# Shaping a minibinder for the FRK SH3 domain

The starting design is a 93-residue helical minibinder that lays its second and third helices against the SH3 domain of human tyrosine-protein kinase FRK. The structures are predictions, and every verdict on binding is calculated from their interfaces rather than measured.

Starting design: SKPAEIKALGDELVALFAGYPGDEQIQAELGSYRNSAKLYHKYRNDPREARRIAEWLLGEIEALKELGARHSQELADSVADVERRHLAIVARN

Target: RHGHYFVALFDYQARTAEDLSFRAGDKLQVLDTLHEGWWFARHLEKRRDGSSQQLQGYIPSNYVAEDRS

Computed backbone of the complex, before any changes:
């Protein structure tokens, strides 16, 4: 399968309770694209620090690129 | 109208950054602002959605201010003016 995942191009710090924070290089799965430019996504891989932070939320779509590997 | 004013701010941001077409992060933020401005118009009559989208727009302006400062203080100051005008627009009844 092609085009399942996205990779963050830049760091993003959530500004609302419904946004998802991420760092450049993080792998994300886009779950919903109904809001153009603001997709609902989740982290594919848990961060190493075991934090209880939000695992899913809205992301700015221009901050990510398709992971076509 | 608020959506038209927000769109006009986007046009100003594009003009301010016209000299940096190769800065990928600036271009990503300008595109993100444009998308959020379209969403603000789409959800203009839904107060909860409009408020959320206004917060996304503010974040995009703040990012552009920071990115602009890497090039010049004049650019950062111009974006700071856009930021103040955004806040005034969204605070209006």
């Amino acid at each position: 399968r092609h085009g399942h995942y996205f990779v963050a191009l830049f760091d993003y710090q959530a500004r609302t309770a419904e946004d998802l924070s991420f760092r450049a290089g993080d792998k994300l799965q886009v779950l919903d694209t109904l809001h153009e430019g603001w997709w609902f996504a989740r982290h594919l891989e848990k961060r190493r620090d075991g934090s209880s932070q939000q695992l899913q939320g809205y992301i700015p779509s221009n901050y990510v690129a398709e992971d076509r590997s | 109208s608020k959506p038209a004013e927000i769109k006009a701010l986007g046009d100003e941001l594009v003009a301010l950054f016209a000299g940096y077409p190769g800065d990928e992060q600036i271009q990503a933020e300008l595109g993100s602002y444009r998308n959020s401005a379209k969403l603000y118009h789409k959800y203009r009559n839904d107060p909860r959605e409009a408020r959320r989208i206004a917060e996304w727009l503010l974040g995009e302006i703040e990012a552009l201010k920071e990115l602009g400062a890497r090039h010049s203080q004049e650019l950062a100051d111009s974006v700071a003016d856009v930021e103040r005008r955004h806040l005034a627009i969204v605070a209006r009844n």

Helix 2 runs from FRK's F10, N62 and Y63 to its H35–W38 stretch. Helix 3 covers FRK's W38, Y58 and charged R15–D19 loop. Residues belong to the binder unless marked as FRK's or the target's. Each step is made from, and compared with, the parent sequence, the best design so far.

## Along helix 2

Step 1. What does S32V do in the middle of helix 2?

Result: The calculation slightly disfavors it. Serine only grazes FRK's W38, P60 and N62, while valine rests against these and FRK's Y63. The extra contact brings no benefit, perhaps because a hydroxyl suits this partly polar spot.

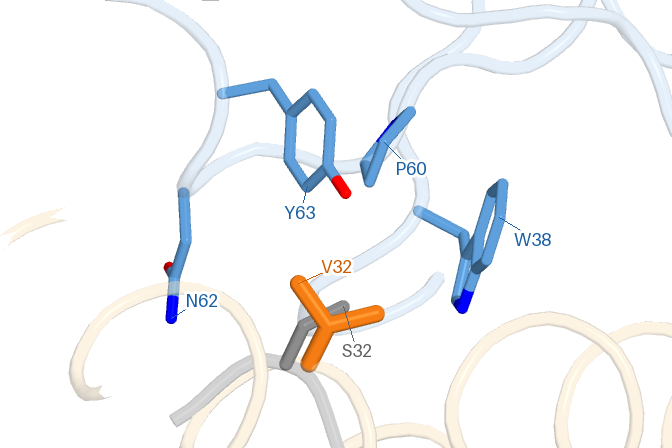
S32V beside target W38, P60, N62 and Y63, with the old side chain gray, the new one orange and target residues blue. In every panel, a dashed line is a polar contact in that particular model; only those that persist from model to model count as bonds in the text.

Step 2. How does Q25W, early in the helix, fare?

Result: Predicted binding is about the same. Tryptophan lies against FRK's F10, as glutamine does, and adds a hydrogen bond to FRK's Y63 without a clear gain.

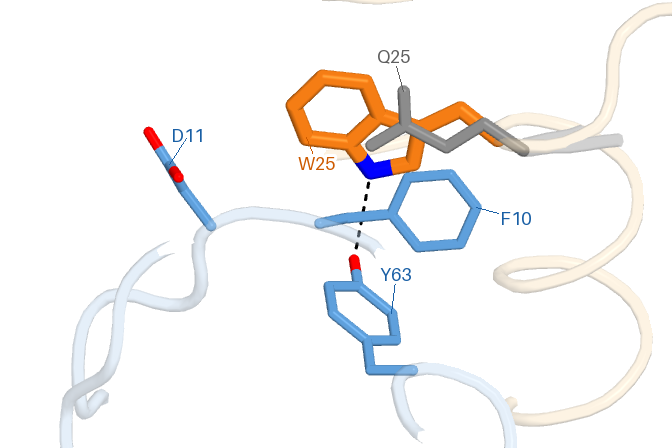
Q25W with target F10, D11 and Y63.

Step 3. What about Q25E and S32V, with R52K on helix 3?

Result: This variant is expected to be a weaker binder. E25 lets go of FRK's F10, and V32 again fits against the target's rings. K52 loses arginine's salt bridge to FRK's E18 and its contact with FRK's Y58. Any of the three may contribute.

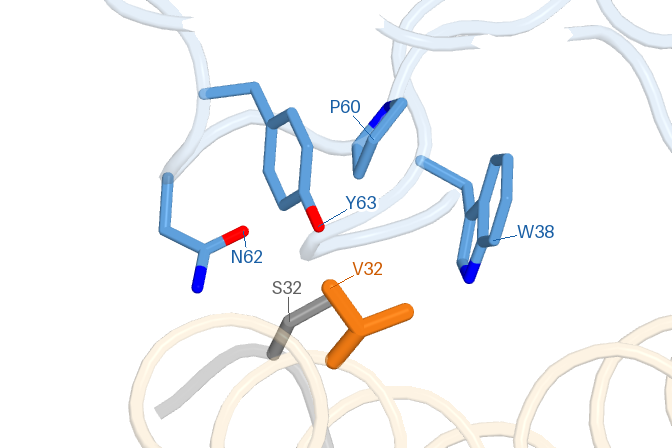
S32V with target W38, P60, N62 and Y63.

Step 4. What follows from K38Y, farther along helix 2?

Result: The mutation is disfavored by the calculation. Lysine forms a salt bridge with FRK's E36, which neutral tyrosine cannot replace. That may be the cost, but the new complex is too uncertain to inspect.

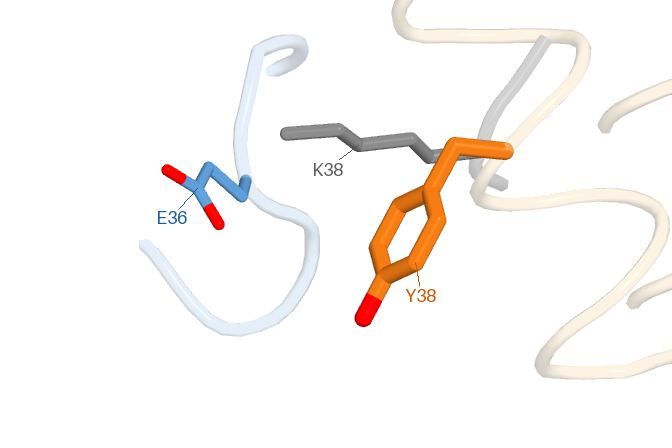
K38Y with target E36.

## Across the two-helix face

Step 5. How does W56L, on helix 3, compare?

Result: A weaker binder is expected. Tryptophan hydrogen-bonds to FRK's D19 and leans on FRK's W38 and Y58. Leucine has neither the broad ring nor its NH donor, which may be why the binder is no longer reliably placed.

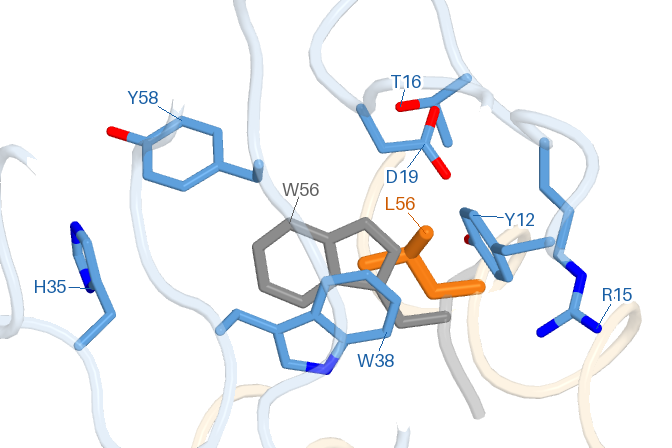
W56L amid target residues including D19, W38 and Y58.

Step 6. What if G31T and L39M on helix 2 accompany E60W on helix 3?

Result: The calculation has no real preference. Position 31 still just brushes FRK's N62, and M39 retains contact with FRK's H35 and W38. W60 trades a hydrogen bond to FRK's W38 for packing against FRK's Y12, W38, P60 and Y63. Other contacts come and go, so the effects may cancel.

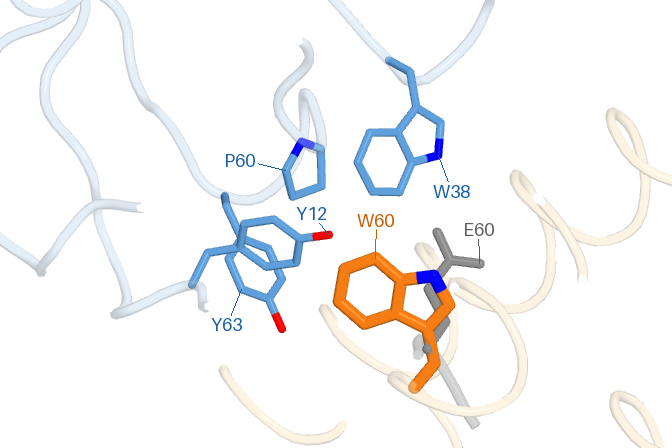
E60W with target Y12, W38, P60 and Y63.

Step 7. What comes of combining S32L, W56I and E62T?

Result: The combination is computed to bind more weakly. L32 reaches FRK's Y12, P60 and Y63, but I56 holds only FRK's W38, and T62 gives up FRK's R15. The binder shifts, breaking A28's backbone hydrogen bond to FRK's N62. Given step 5, losing tryptophan probably contributes.

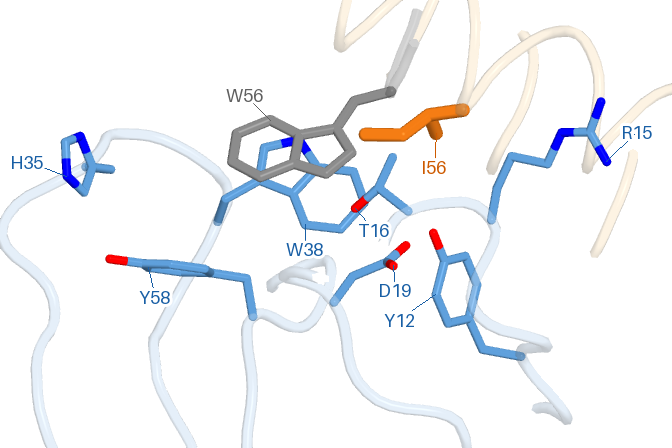
W56I amid target residues including D19, W38 and Y58.

Step 8. How do E24F, L39K and Y43Q, all on helix 2, fare?

Result: They are strongly disfavored by the calculation, which yields no trustworthy arrangement. In the parent sequence, E24 and Y43 only skim FRK's F10 and H35 respectively, whereas L39 nestles against FRK's H35 and W38. Putting a charge there is a plausible cause, though it is not tested alone.

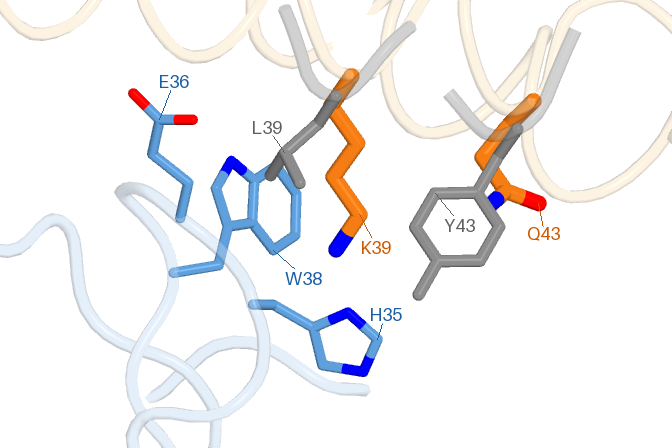
L39K and Y43Q with target H35, E36 and W38.

## Behind the interface and along helix 3

Step 9. What do P3A, A50V and H86F do in helices 1, 3 and 4?

Result: The calculation slightly favors them, and this variant replaces the starting design as the parent sequence. None of these positions steadily touches the target, before or after. Elsewhere, A28 gains contact with FRK's Y63 and E29 a salt bridge to FRK's R15, suggesting an indirect effect.

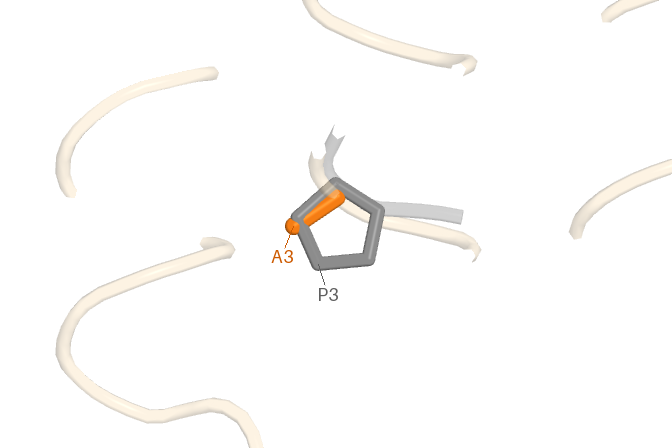
P3A, with no target residue near enough to draw.

Step 10. What happens with E60S on helix 3?

Result: This is expected to be a much stronger binder, and S60 joins the parent sequence. Glutamate's hydrogen bond to FRK's W38 gives way to one from serine to FRK's R15, while R52 and W56 both gain contact with FRK's T16. A small polar side chain may let the helix settle against this loop in a way that glutamate and tryptophan do not.

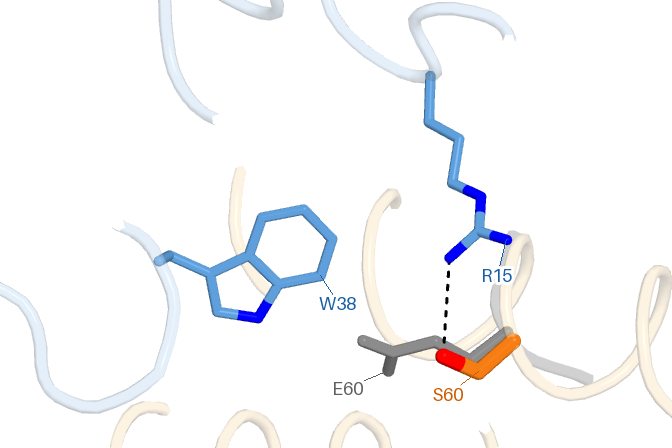
E60S with target R15 and W38.

Step 11. How do Q25E, R52K and W56R work together?

Result: Weaker binding is predicted. E25 still meets FRK's F10, and K52 keeps the salt bridge to FRK's E18. R56 pairs with FRK's D19, but loses FRK's H35, and neither K52 nor R56 lies against FRK's Y58. Charge pairing seems not to make up for the lost packing.

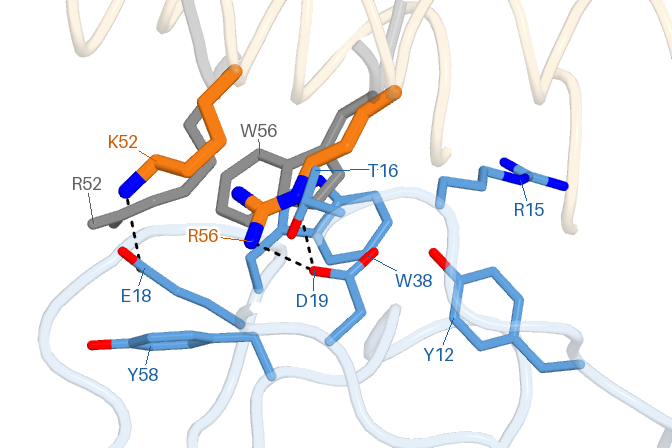
W56R and R52K amid target residues including E18, D19, W38 and Y58.

## The center and rim of the interface

Step 12. What about S32T and R34Q on helix 2, with E55Q on helix 3?

Result: The set is slightly favored by the calculation and is carried forward. T32 rests on FRK's W38, which serine only grazes. Position 34 still has no steady partner, Q55 keeps contact with FRK's T16, and K38 loses its salt bridge to FRK's E36. Threonine may help by combining valine's branched shape with a hydroxyl, but its share is not isolated.

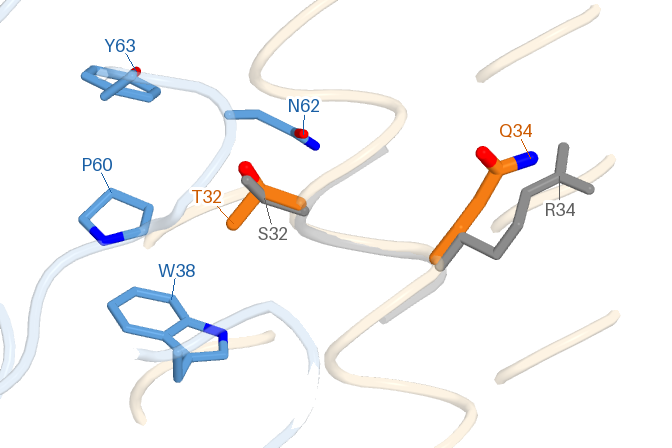
S32T and R34Q with target W38, P60, N62 and Y63.

Step 13. What does L67M do, later in helix 3?

Result: Expected binding is essentially unchanged, and leucine stays. Neither side chain has a lasting contact with the target.

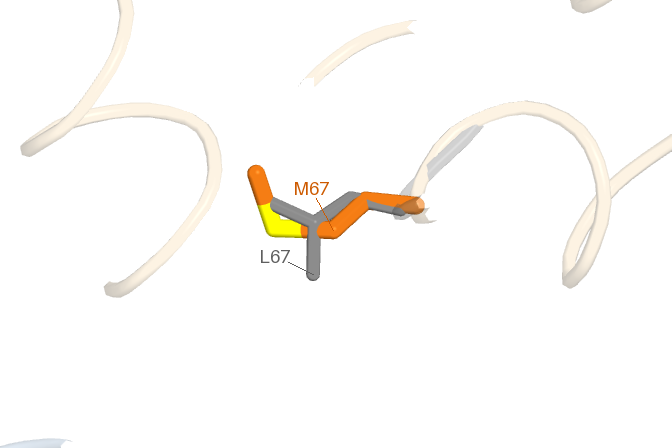
L67M, with no target residue near enough to draw.

Step 14. How does the trio E29Y, N35H and R52I compare?

Result: A much weaker binder is expected. H35 keeps asparagine's contact with FRK's G37 and adds a hydrogen bond to FRK's E36. However, Y29 loses the salt bridge to FRK's R15 and the hydrogen bond to FRK's Y63, while I52 touches FRK's E18 without balancing its charge. A28's backbone hydrogen bond also goes. These polar losses probably outweigh the gains.

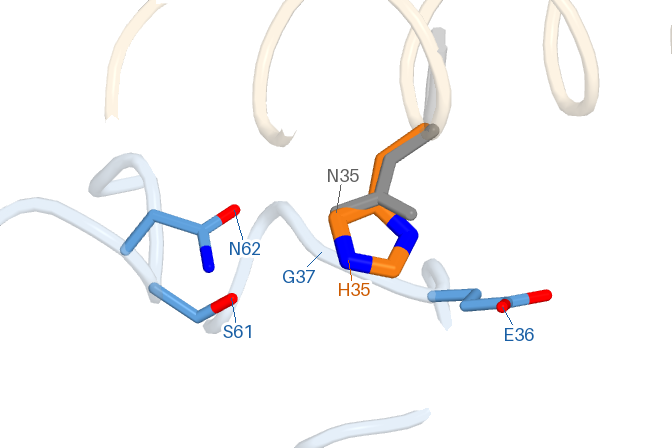
N35H with target E36, G37, S61 and N62.

Step 15. What is the effect of Q25F, G31Q and Y43G along helix 2?

Result: The calculation mildly disfavors them. F25 stays on FRK's F10, Q31 makes fuller contact with FRK's N62, and G43 drops a faint contact with FRK's H35. E49's hydrogen bond to that histidine also disappears. The contacts point to no single cause.

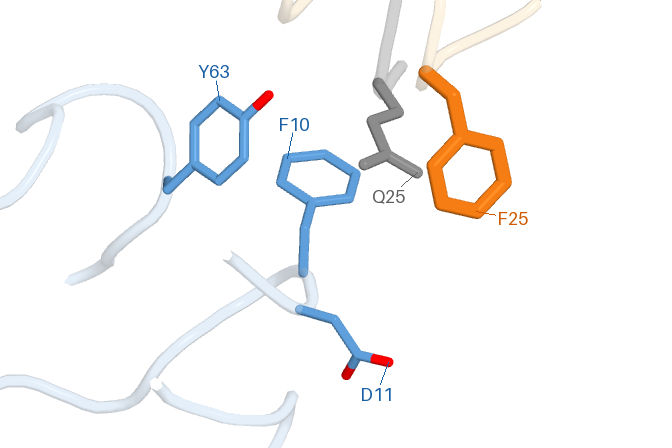
Q25F with target F10, D11 and Y63.

Step 16. What if N35D on helix 2 comes with W56R and H71K on helix 3?

Result: The variant is heavily disfavored by the calculation, and its placement is uncertain. It replaces W56, which touches FRK's T16, D19, H35, W38 and Y58. Since N35 sits on FRK's G37, aspartate there might also be repelled by FRK's neighboring E36. H71 has no steady contact to lose.

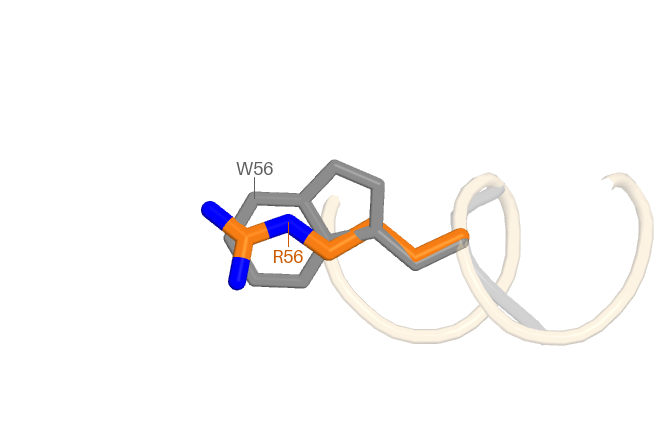
W56R, with the old binder laid onto the new pose and no target residue near enough to draw.

## The whole interface

The best design comes from step 12 and carries P3A, S32T, R34Q, A50V, E55Q, E60S and H86F. It is expected to be a much stronger binder than the start, and its interface is confidently predicted.

Final design: SKAAEIKALGDELVALFAGYPGDEQIQAELGTYQNSAKLYHKYRNDPREVRRIAQWLLGSIEALKELGARHSQELADSVADVERRFLAIVARN

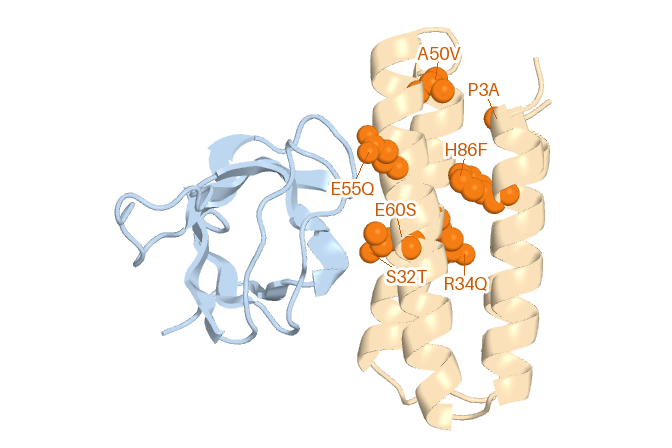
The final complex, with the target pale blue, the binder pale orange and side chains that differ from the start as orange spheres.

The predictions favor tryptophan at binder position 56, covering FRK's W38 and Y58 while hydrogen-bonding to FRK's D19. They also favor small, polar serine at 60, facing FRK's R15, which gives the clearest gain from a single mutation. Complementary charges appear useful around these, with E29 pairing with FRK's R15 and R52 with FRK's E18, though both are tested only in combinations. On helix 2, the preferred design has A28's backbone bonded to FRK's N62, a compact hydroxyl-bearing residue at 32 and a nonpolar one at 39.

The predictions argue against replacing W56 with leucine, isoleucine or arginine, and against tyrosine at 38. They also disfavor combinations that remove the salt bridges at 29 and 52 or put a charge at 39. Larger side chains at 25 and 31 bring no computed benefit in the variants tried, even when they add contacts.